Binder substitutions at the surface of a STAS/SEC14 domain-containing protein

The site on this STAS/SEC14 domain-containing protein from Nisaea posed a problem of mixed chemistry. Its helices and loops presented nonpolar side chains alongside acidic and basic ones, so a binder had to cover hydrophobic surface while leaving charged groups with water or a partner. The starting design was a 63-residue minibinder of three helices. All structures were computed, and each effect came from comparing predicted interfaces, not from measurement.

Target sequence: MVMAPHGNRAIWTDGRILMSRNTGPFNLEALILSTERTREERIRLTESGPWGSVAIIDGSVMFTAEALDMIRQNMRDPERNGNLVASAFVVSPETEGYHLCEAILGPVYALAGAAFRIFEDVDTARMWVAAKIDAAANGEVGDCA

Starting binder sequence: SEDEELLSNLTDEQAEEFFRLIFKQFYLIAVDRGGELSESELYYARLYYRLYRRFRRRRRRRR

Computed backbone of the complex, before any changes:
């Protein structure tokens, strides 16, 4: 588990799922750092088939405008995210921005062709992402969130 | 713009919350830096303030 100084606290891979722990809110500096830290693993996963991500988030799930623009640019990068099929955030209902999260980030992840949802429980999020990965591997693509 | 598209995906209630939270974040950044925002942060603060005023005018006409 890799501890991050700001925003991202840890990343690891569980099979085809890129897992992370993060503390929001997220500004551009936090996104630059997390982008660099996940770069090689995202490329590796993209090169080897369909994959997904689960981000565990506390504090806030809000992003600044610049941070959102950087996520949009990342989602448009096929080398990094070309086979990303699903992304889930694990967020408690008390987290700042909870009620906005899917409406804000859904269209952002759709730029990569990925489904996006939030969950309150990490095991449920992992199961949902795994199902999307399996569907893509079998030639089926589920609906966007 | 992509920022205008983002707002089109929100209900009026969500948009009110979004603006409250985004302006809170600009305030917190400024406090952390002794009262100053960067040029990029100022650009986005002005942009979102203009979008907020437009949203408020449109909301009043619908109601």

Each candidate was made from, and compared with, the best design so far, called the reference. Residues belong to the binder unless assigned to the target.

The first candidate, Glu2Asn with Glu17Phe and Ile22Tyr, was predicted to destabilize the complex greatly. In the reference, Glu2 of helix 1 formed a salt bridge with target Arg76, while Glu17 and Ile22 of helix 2 lay against target Leu100 and Thr64, respectively. The candidate could not be placed reliably, though losing the charge needed for that bridge may have contributed.

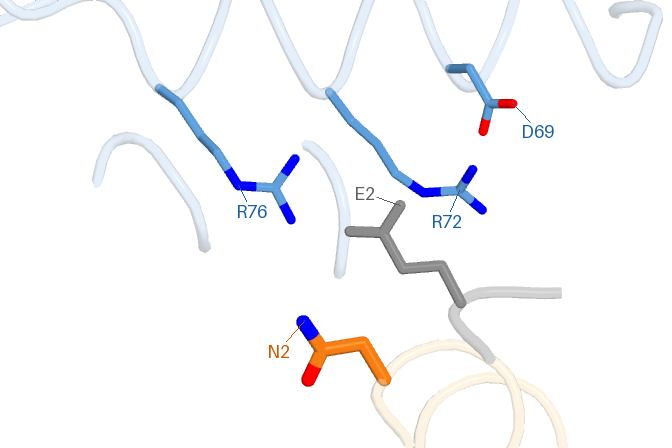
Glu2Asn is overlaid on the reference pose, with the old side chain gray, the new one orange, and target Asp69, Arg72 and Arg76 blue. Each close-up shows one of several predicted models, with close polar atoms joined by dashes; some don't hold up in repeat predictions, and the text doesn't count them.

With Gln25Ser, Tyr44Trp and Tyr48Trp, computed binding went down sharply. Both helix 3 tyrosines had rested on target Ala65, and Tyr44 had hydrogen-bonded to target Asp69. The larger indoles may have fitted poorly, but their contacts remained uncertain.

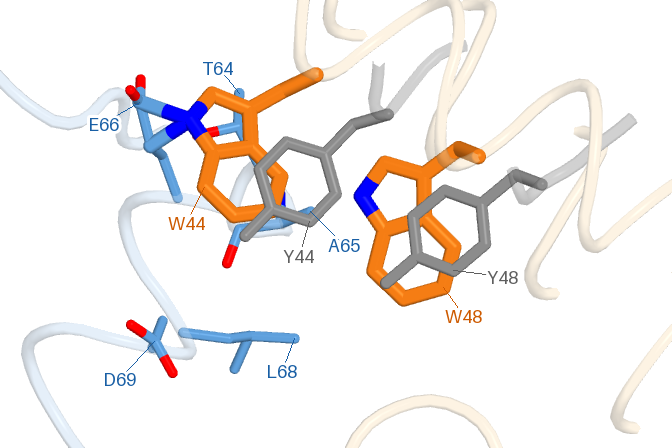
Tyr44Trp and Tyr48Trp are shown with target Ala65, Glu66 and Asp69.

Leu10Lys, Ile29Gln and Tyr48Leu were together predicted to be highly deleterious. Leu10, in a loop, had grazed target Ala103 and Ile104, and Ile29 had grazed target Thr64. No dependable arrangement emerged. Bringing a charge toward nonpolar surface and removing the ring from target Ala65 were both possible costs.

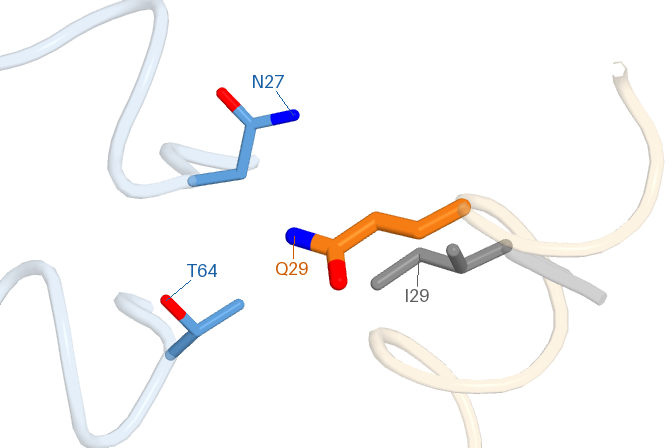
Ile29Gln is overlaid on the reference pose near target Asn27 and Thr64.

The combination of Glu17Thr, Phe18Leu and Tyr44Ile was expected to hurt considerably. Phe18 had occupied a hydrophobic patch formed by target Met62, Leu100 and Ile104. Leucine would probably cover less of it, and isoleucine could not reproduce the hydrogen bond of Tyr44, although the new geometry was too uncertain to check either explanation.

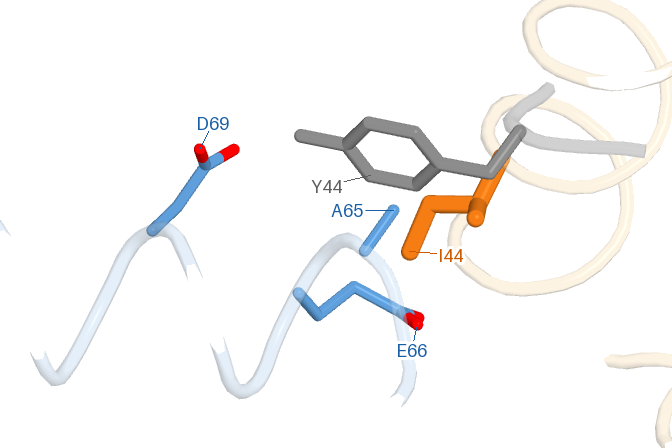
Tyr44Ile is overlaid on the reference pose beside target Ala65, Glu66 and Asp69.

A candidate bearing Phe18Met, Leu21His and Ser40His was computed to be very unfavorable. Leu21 had sat against target Met62 and Glu96, and Ser40 had hydrogen-bonded to target Glu66. The binder's position became ill-defined, perhaps because a flexible chain and a polar ring replaced neighboring hydrophobic anchors.

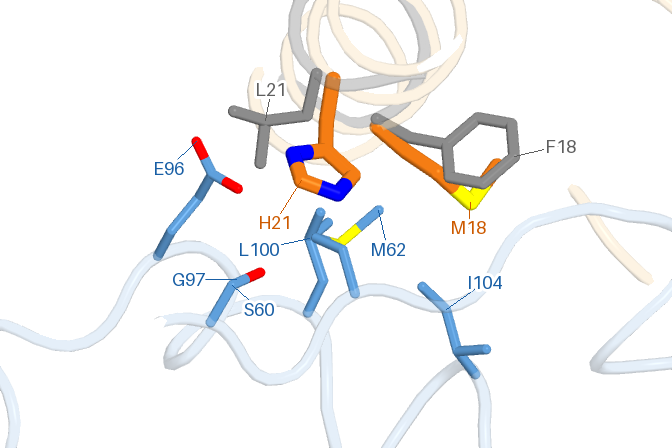
Leu21His and Phe18Met are overlaid on the reference pose among target Met62, Glu96, Leu100 and Ile104.

Gln25Leu, in helix 2, was predicted to stabilize the complex greatly. Glutamine had only brushed the target loop residues Pro25, Met62, Phe63 and Thr64, whereas leucine settled against target Pro25 and Thr64. A nonpolar side chain presumably suited the proline ring and threonine methyl group better than an amide did. Elsewhere, Glu2 gained a salt bridge with target Arg72. This candidate became the reference.

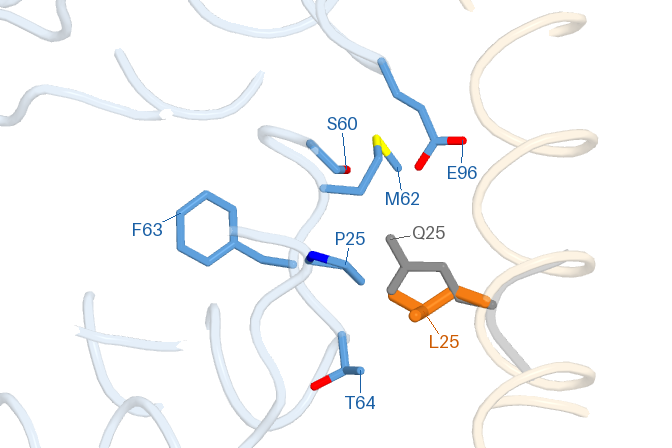
Gln25Leu is shown with target Pro25, Met62, Phe63 and Thr64.

Glu2Val, Leu25Phe and Val31Lys sent computed binding steeply down. Valine could not maintain the salt bridges of Glu2 with target Arg72 and Arg76, and phenylalanine may have been too bulky for the leucine's place. Val31 had made only marginal contact with target Val2. The resulting interface could not be modelled with confidence.

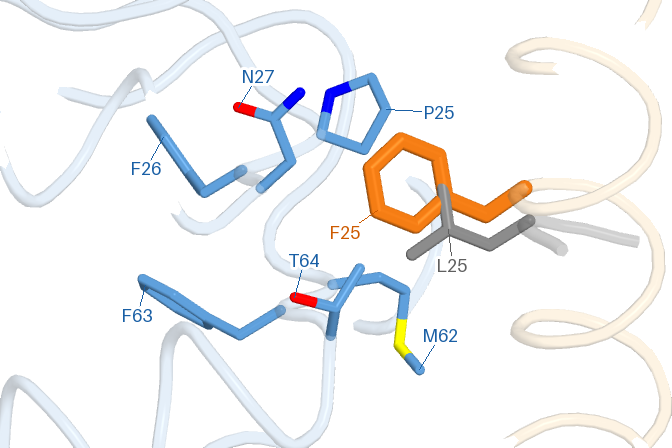
Leu25Phe appears beside target Pro25, Met62, Phe63 and Thr64.

Together, Ile22Leu, Leu25Met and Tyr44Trp were predicted to be strongly deleterious. Ile22 had been skimming target Met62, Phe63 and Thr64, a helical turn from Leu25. Because hydrophobic character was retained, altered shape or the lost tyrosine hydroxyl seemed likelier causes, but no trustworthy structure distinguished them.

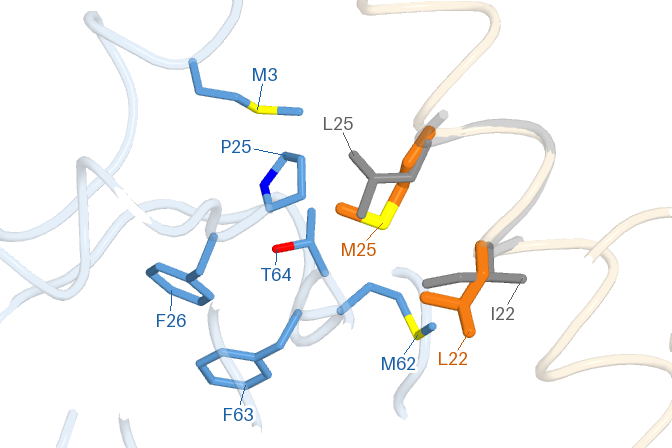
Leu25Met and Ile22Leu are shown near target Pro25, Met62, Phe63 and Thr64.

Glu2Asp, Gln14Val and Lys24His were expected to hurt severely. On helix 2, Gln14 had hydrogen-bonded to the backbone of target His99, and Lys24 had formed a salt bridge with target Glu96. The candidate's placement was unresolved, but each substitution plausibly weakened a polar link, since aspartate has less reach, valine has no polar side chain, and histidine is mostly uncharged.

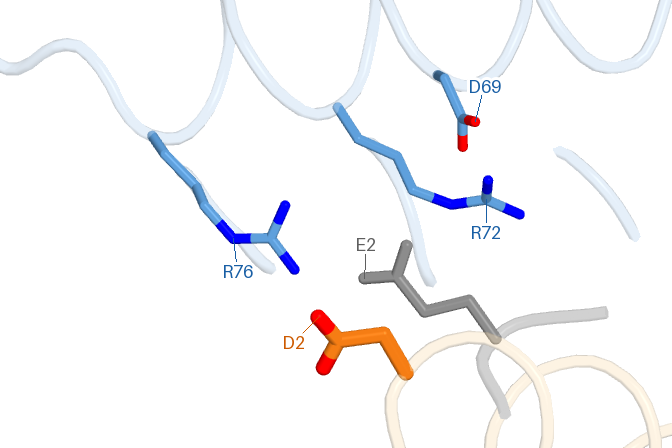
Glu2Asp is overlaid on the reference pose with target Asp69, Arg72 and Arg76.

The set Asn9Val, Leu10Gln and Leu21His was computed to be highly unfavorable. Asn9 and Leu10 had lain at the fringe of the interface, near target Ala103, and no credible binding mode was found after the changes. Both candidates containing Leu21His had now fared badly, suggesting, without isolating, a preference for leucine against target Met62.

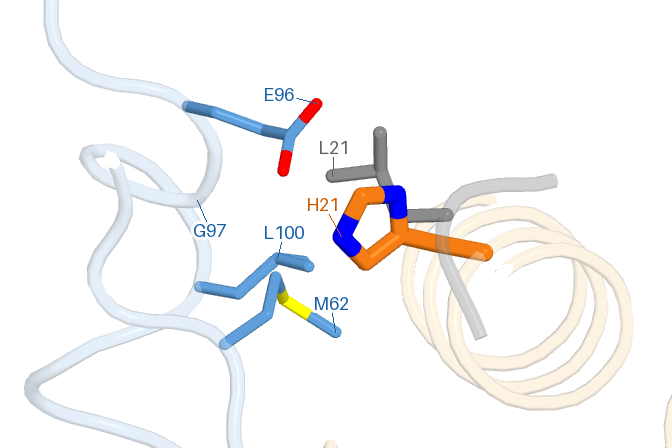
Leu21His is overlaid on the reference pose near target Met62, Glu96 and Leu100.

With Leu28Gln, Ile29Glu and Tyr44His, computed binding went up. Position 28 traded a glancing contact with target Met3 for one with target Pro25. Where Ile29 had scarcely reached the surface, Glu29 lay against target Asn27 and Thr64 and hydrogen-bonded to the asparagine. His44 stayed on target Ala65 and Glu66, hydrogen-bonding to the latter instead of target Asp69, and Ser40 drew against target Glu66. Better polar pairing may explain the shared gain, and all three substitutions were carried forward.

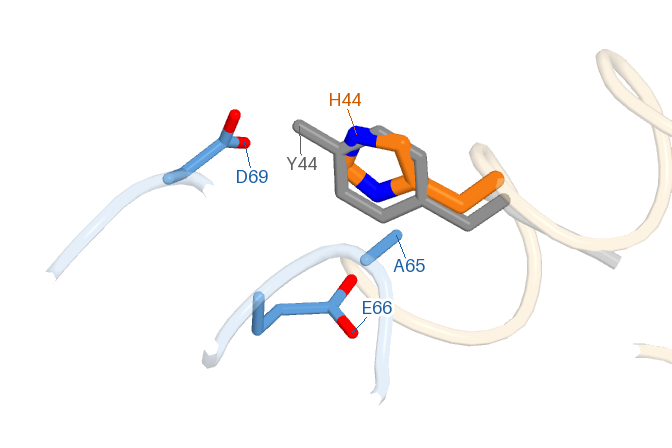
Tyr44His is shown with target Ala65, Glu66 and Asp69.

Ser40Arg, Ala45Tyr and Arg61Ala, all in helix 3, were predicted to be neutral overall. Arg40 still touched target Glu66 but lacked the serine's hydrogen bond, and positions 45 and 61 made no steady target contact before or after. A backbone hydrogen bond between Glu41 and target Glu66 disappeared, while His44 gained one to target Asp69, possibly in compensation. The reference was retained.

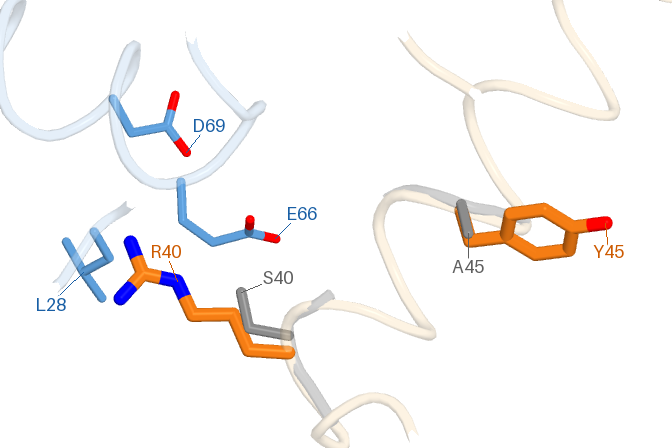
Ser40Arg and Ala45Tyr appear with target Leu28, Glu66 and Asp69.

Leu6Val, Gln14Arg and Tyr48Arg were predicted to destabilize the complex severely. Leu6 had contacted target Ile104, Gln14 target His99 and Leu100, and Tyr48 target Ala65. New contacts could not be assigned, but valine may have fallen short, and long, charged arginines seemed ill suited to these largely nonpolar surroundings.

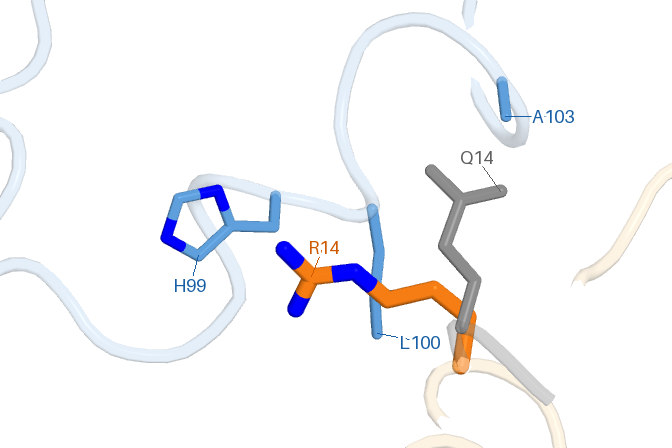
Gln14Arg is overlaid on the reference pose beside target His99, Leu100 and Ala103.

For Glu2Leu, Leu25Trp and His44Arg, computed binding went far down. Leu2 met target Ala65 and Asp69 in place of the arginines. Leu25 had by then spanned target Pro25, Met62, Phe63 and Thr64, but tryptophan kept only the proline, suggesting that it was too large to seat there. Arg44 gained a salt bridge with target Glu66, apparently too little to offset these changes and the lost hydrogen bonds of Glu29 and Ser40.

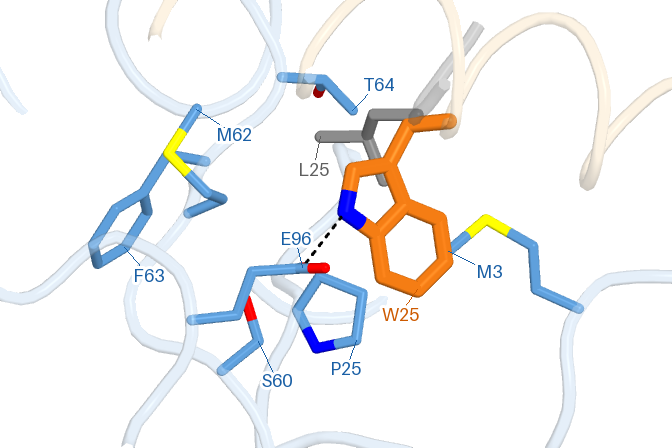
Leu25Trp is shown among target Pro25, Met62, Phe63 and Thr64.

Ile22Met, Glu41Gln and Ala45Tyr were together predicted to be beneficial. Met22 rested on target Thr64 and Ala65, where isoleucine had made only faint contacts nearby. Gln41 gave up a backbone hydrogen bond with target Glu66 but removed a negative charge beside it, and Tyr45 had no lasting target contact. Longer reach and reduced repulsion were thus plausible contributors. Elsewhere, Asp3 formed a salt bridge with target Arg72 and Phe26 met target Ala65. Against this, Leu25 withdrew from target Met62 and Phe63, and Glu29 lost its hydrogen bond to target Asn27 and approached the like charge of target Glu66. The candidate became the reference.

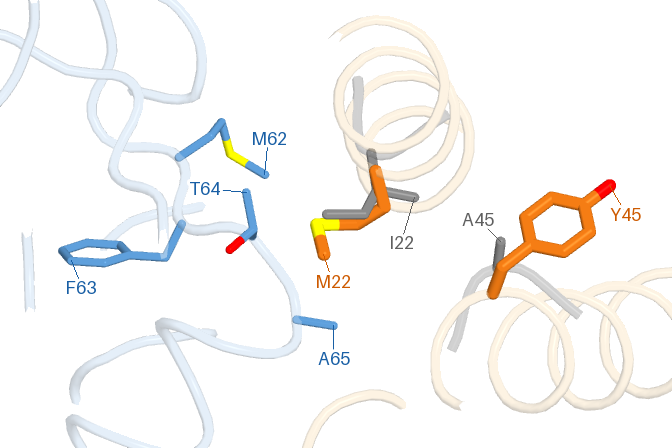
Ile22Met and Ala45Tyr are shown with target Met62, Phe63, Thr64 and Ala65.

Phe18Ile, Phe26Val and Ser38Glu were computed to be strongly unfavorable. Phe18 had covered target Leu100 and Ile104, Phe26 had covered target Ala65, and the loop residue Ser38 had just reached target Glu66. Smaller hydrophobic groups and added charge repulsion could both have mattered, but the model gave no reliable complex to inspect.

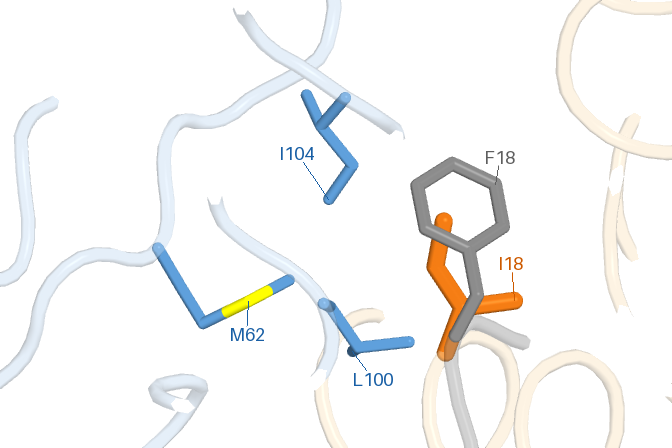
Phe18Ile appears beside target Met62, Leu100 and Ile104.

The best design overall carried Ile22Met, Gln25Leu, Leu28Gln, Ile29Glu, Glu41Gln, Tyr44His and Ala45Tyr. Its computed binding was far above that of the starting design, and its interface was predicted with confidence.

Final binder sequence: SEDEELLSNLTDEQAEEFFRLMFKLFYQEAVDRGGELSESQLYHYRLYYRLYRRFRRRRRRRR

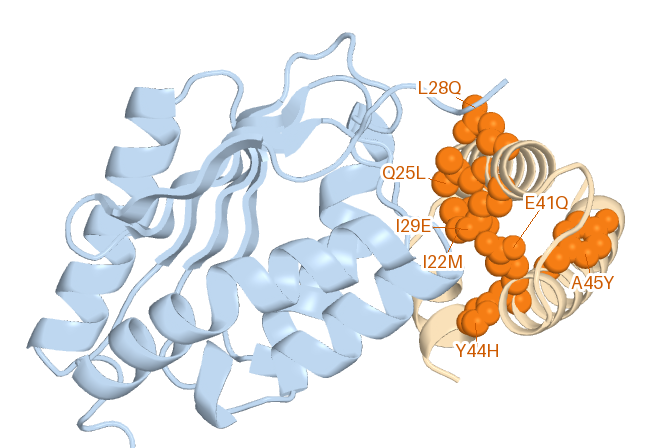
The whole final complex is shown with the target pale blue, the binder pale orange, and side chains that differ from the start as orange spheres.

The predictions favored a hydrophobic face on helix 2, with Phe18 on target Leu100 and Ile104, Leu21 on target Met62, and Met22, Leu25 and Phe26 across target Pro25, Thr64 and Ala65. Leu6 and Tyr48 extended this surface from the other helices. Only the medium-sized, nonpolar leucine at position 25 was supported by an isolated substitution. Around this face, the favored design paired acidic Glu2 and Asp3 with target Arg76 and Arg72, and basic Lys24 with target Glu96. Polar Gln14, Ser40 and His44 hydrogen-bonded to the target's His99 backbone, Glu66 and Asp69, respectively.

More tentatively, because these changes came in groups, the predictions favored a neutral residue at position 41. They argued against large aromatics at position 25, tryptophan at 44, histidine at 21, loss of the aromatic rings at 18 and 48, and shortening or neutralizing the glutamate at position 2.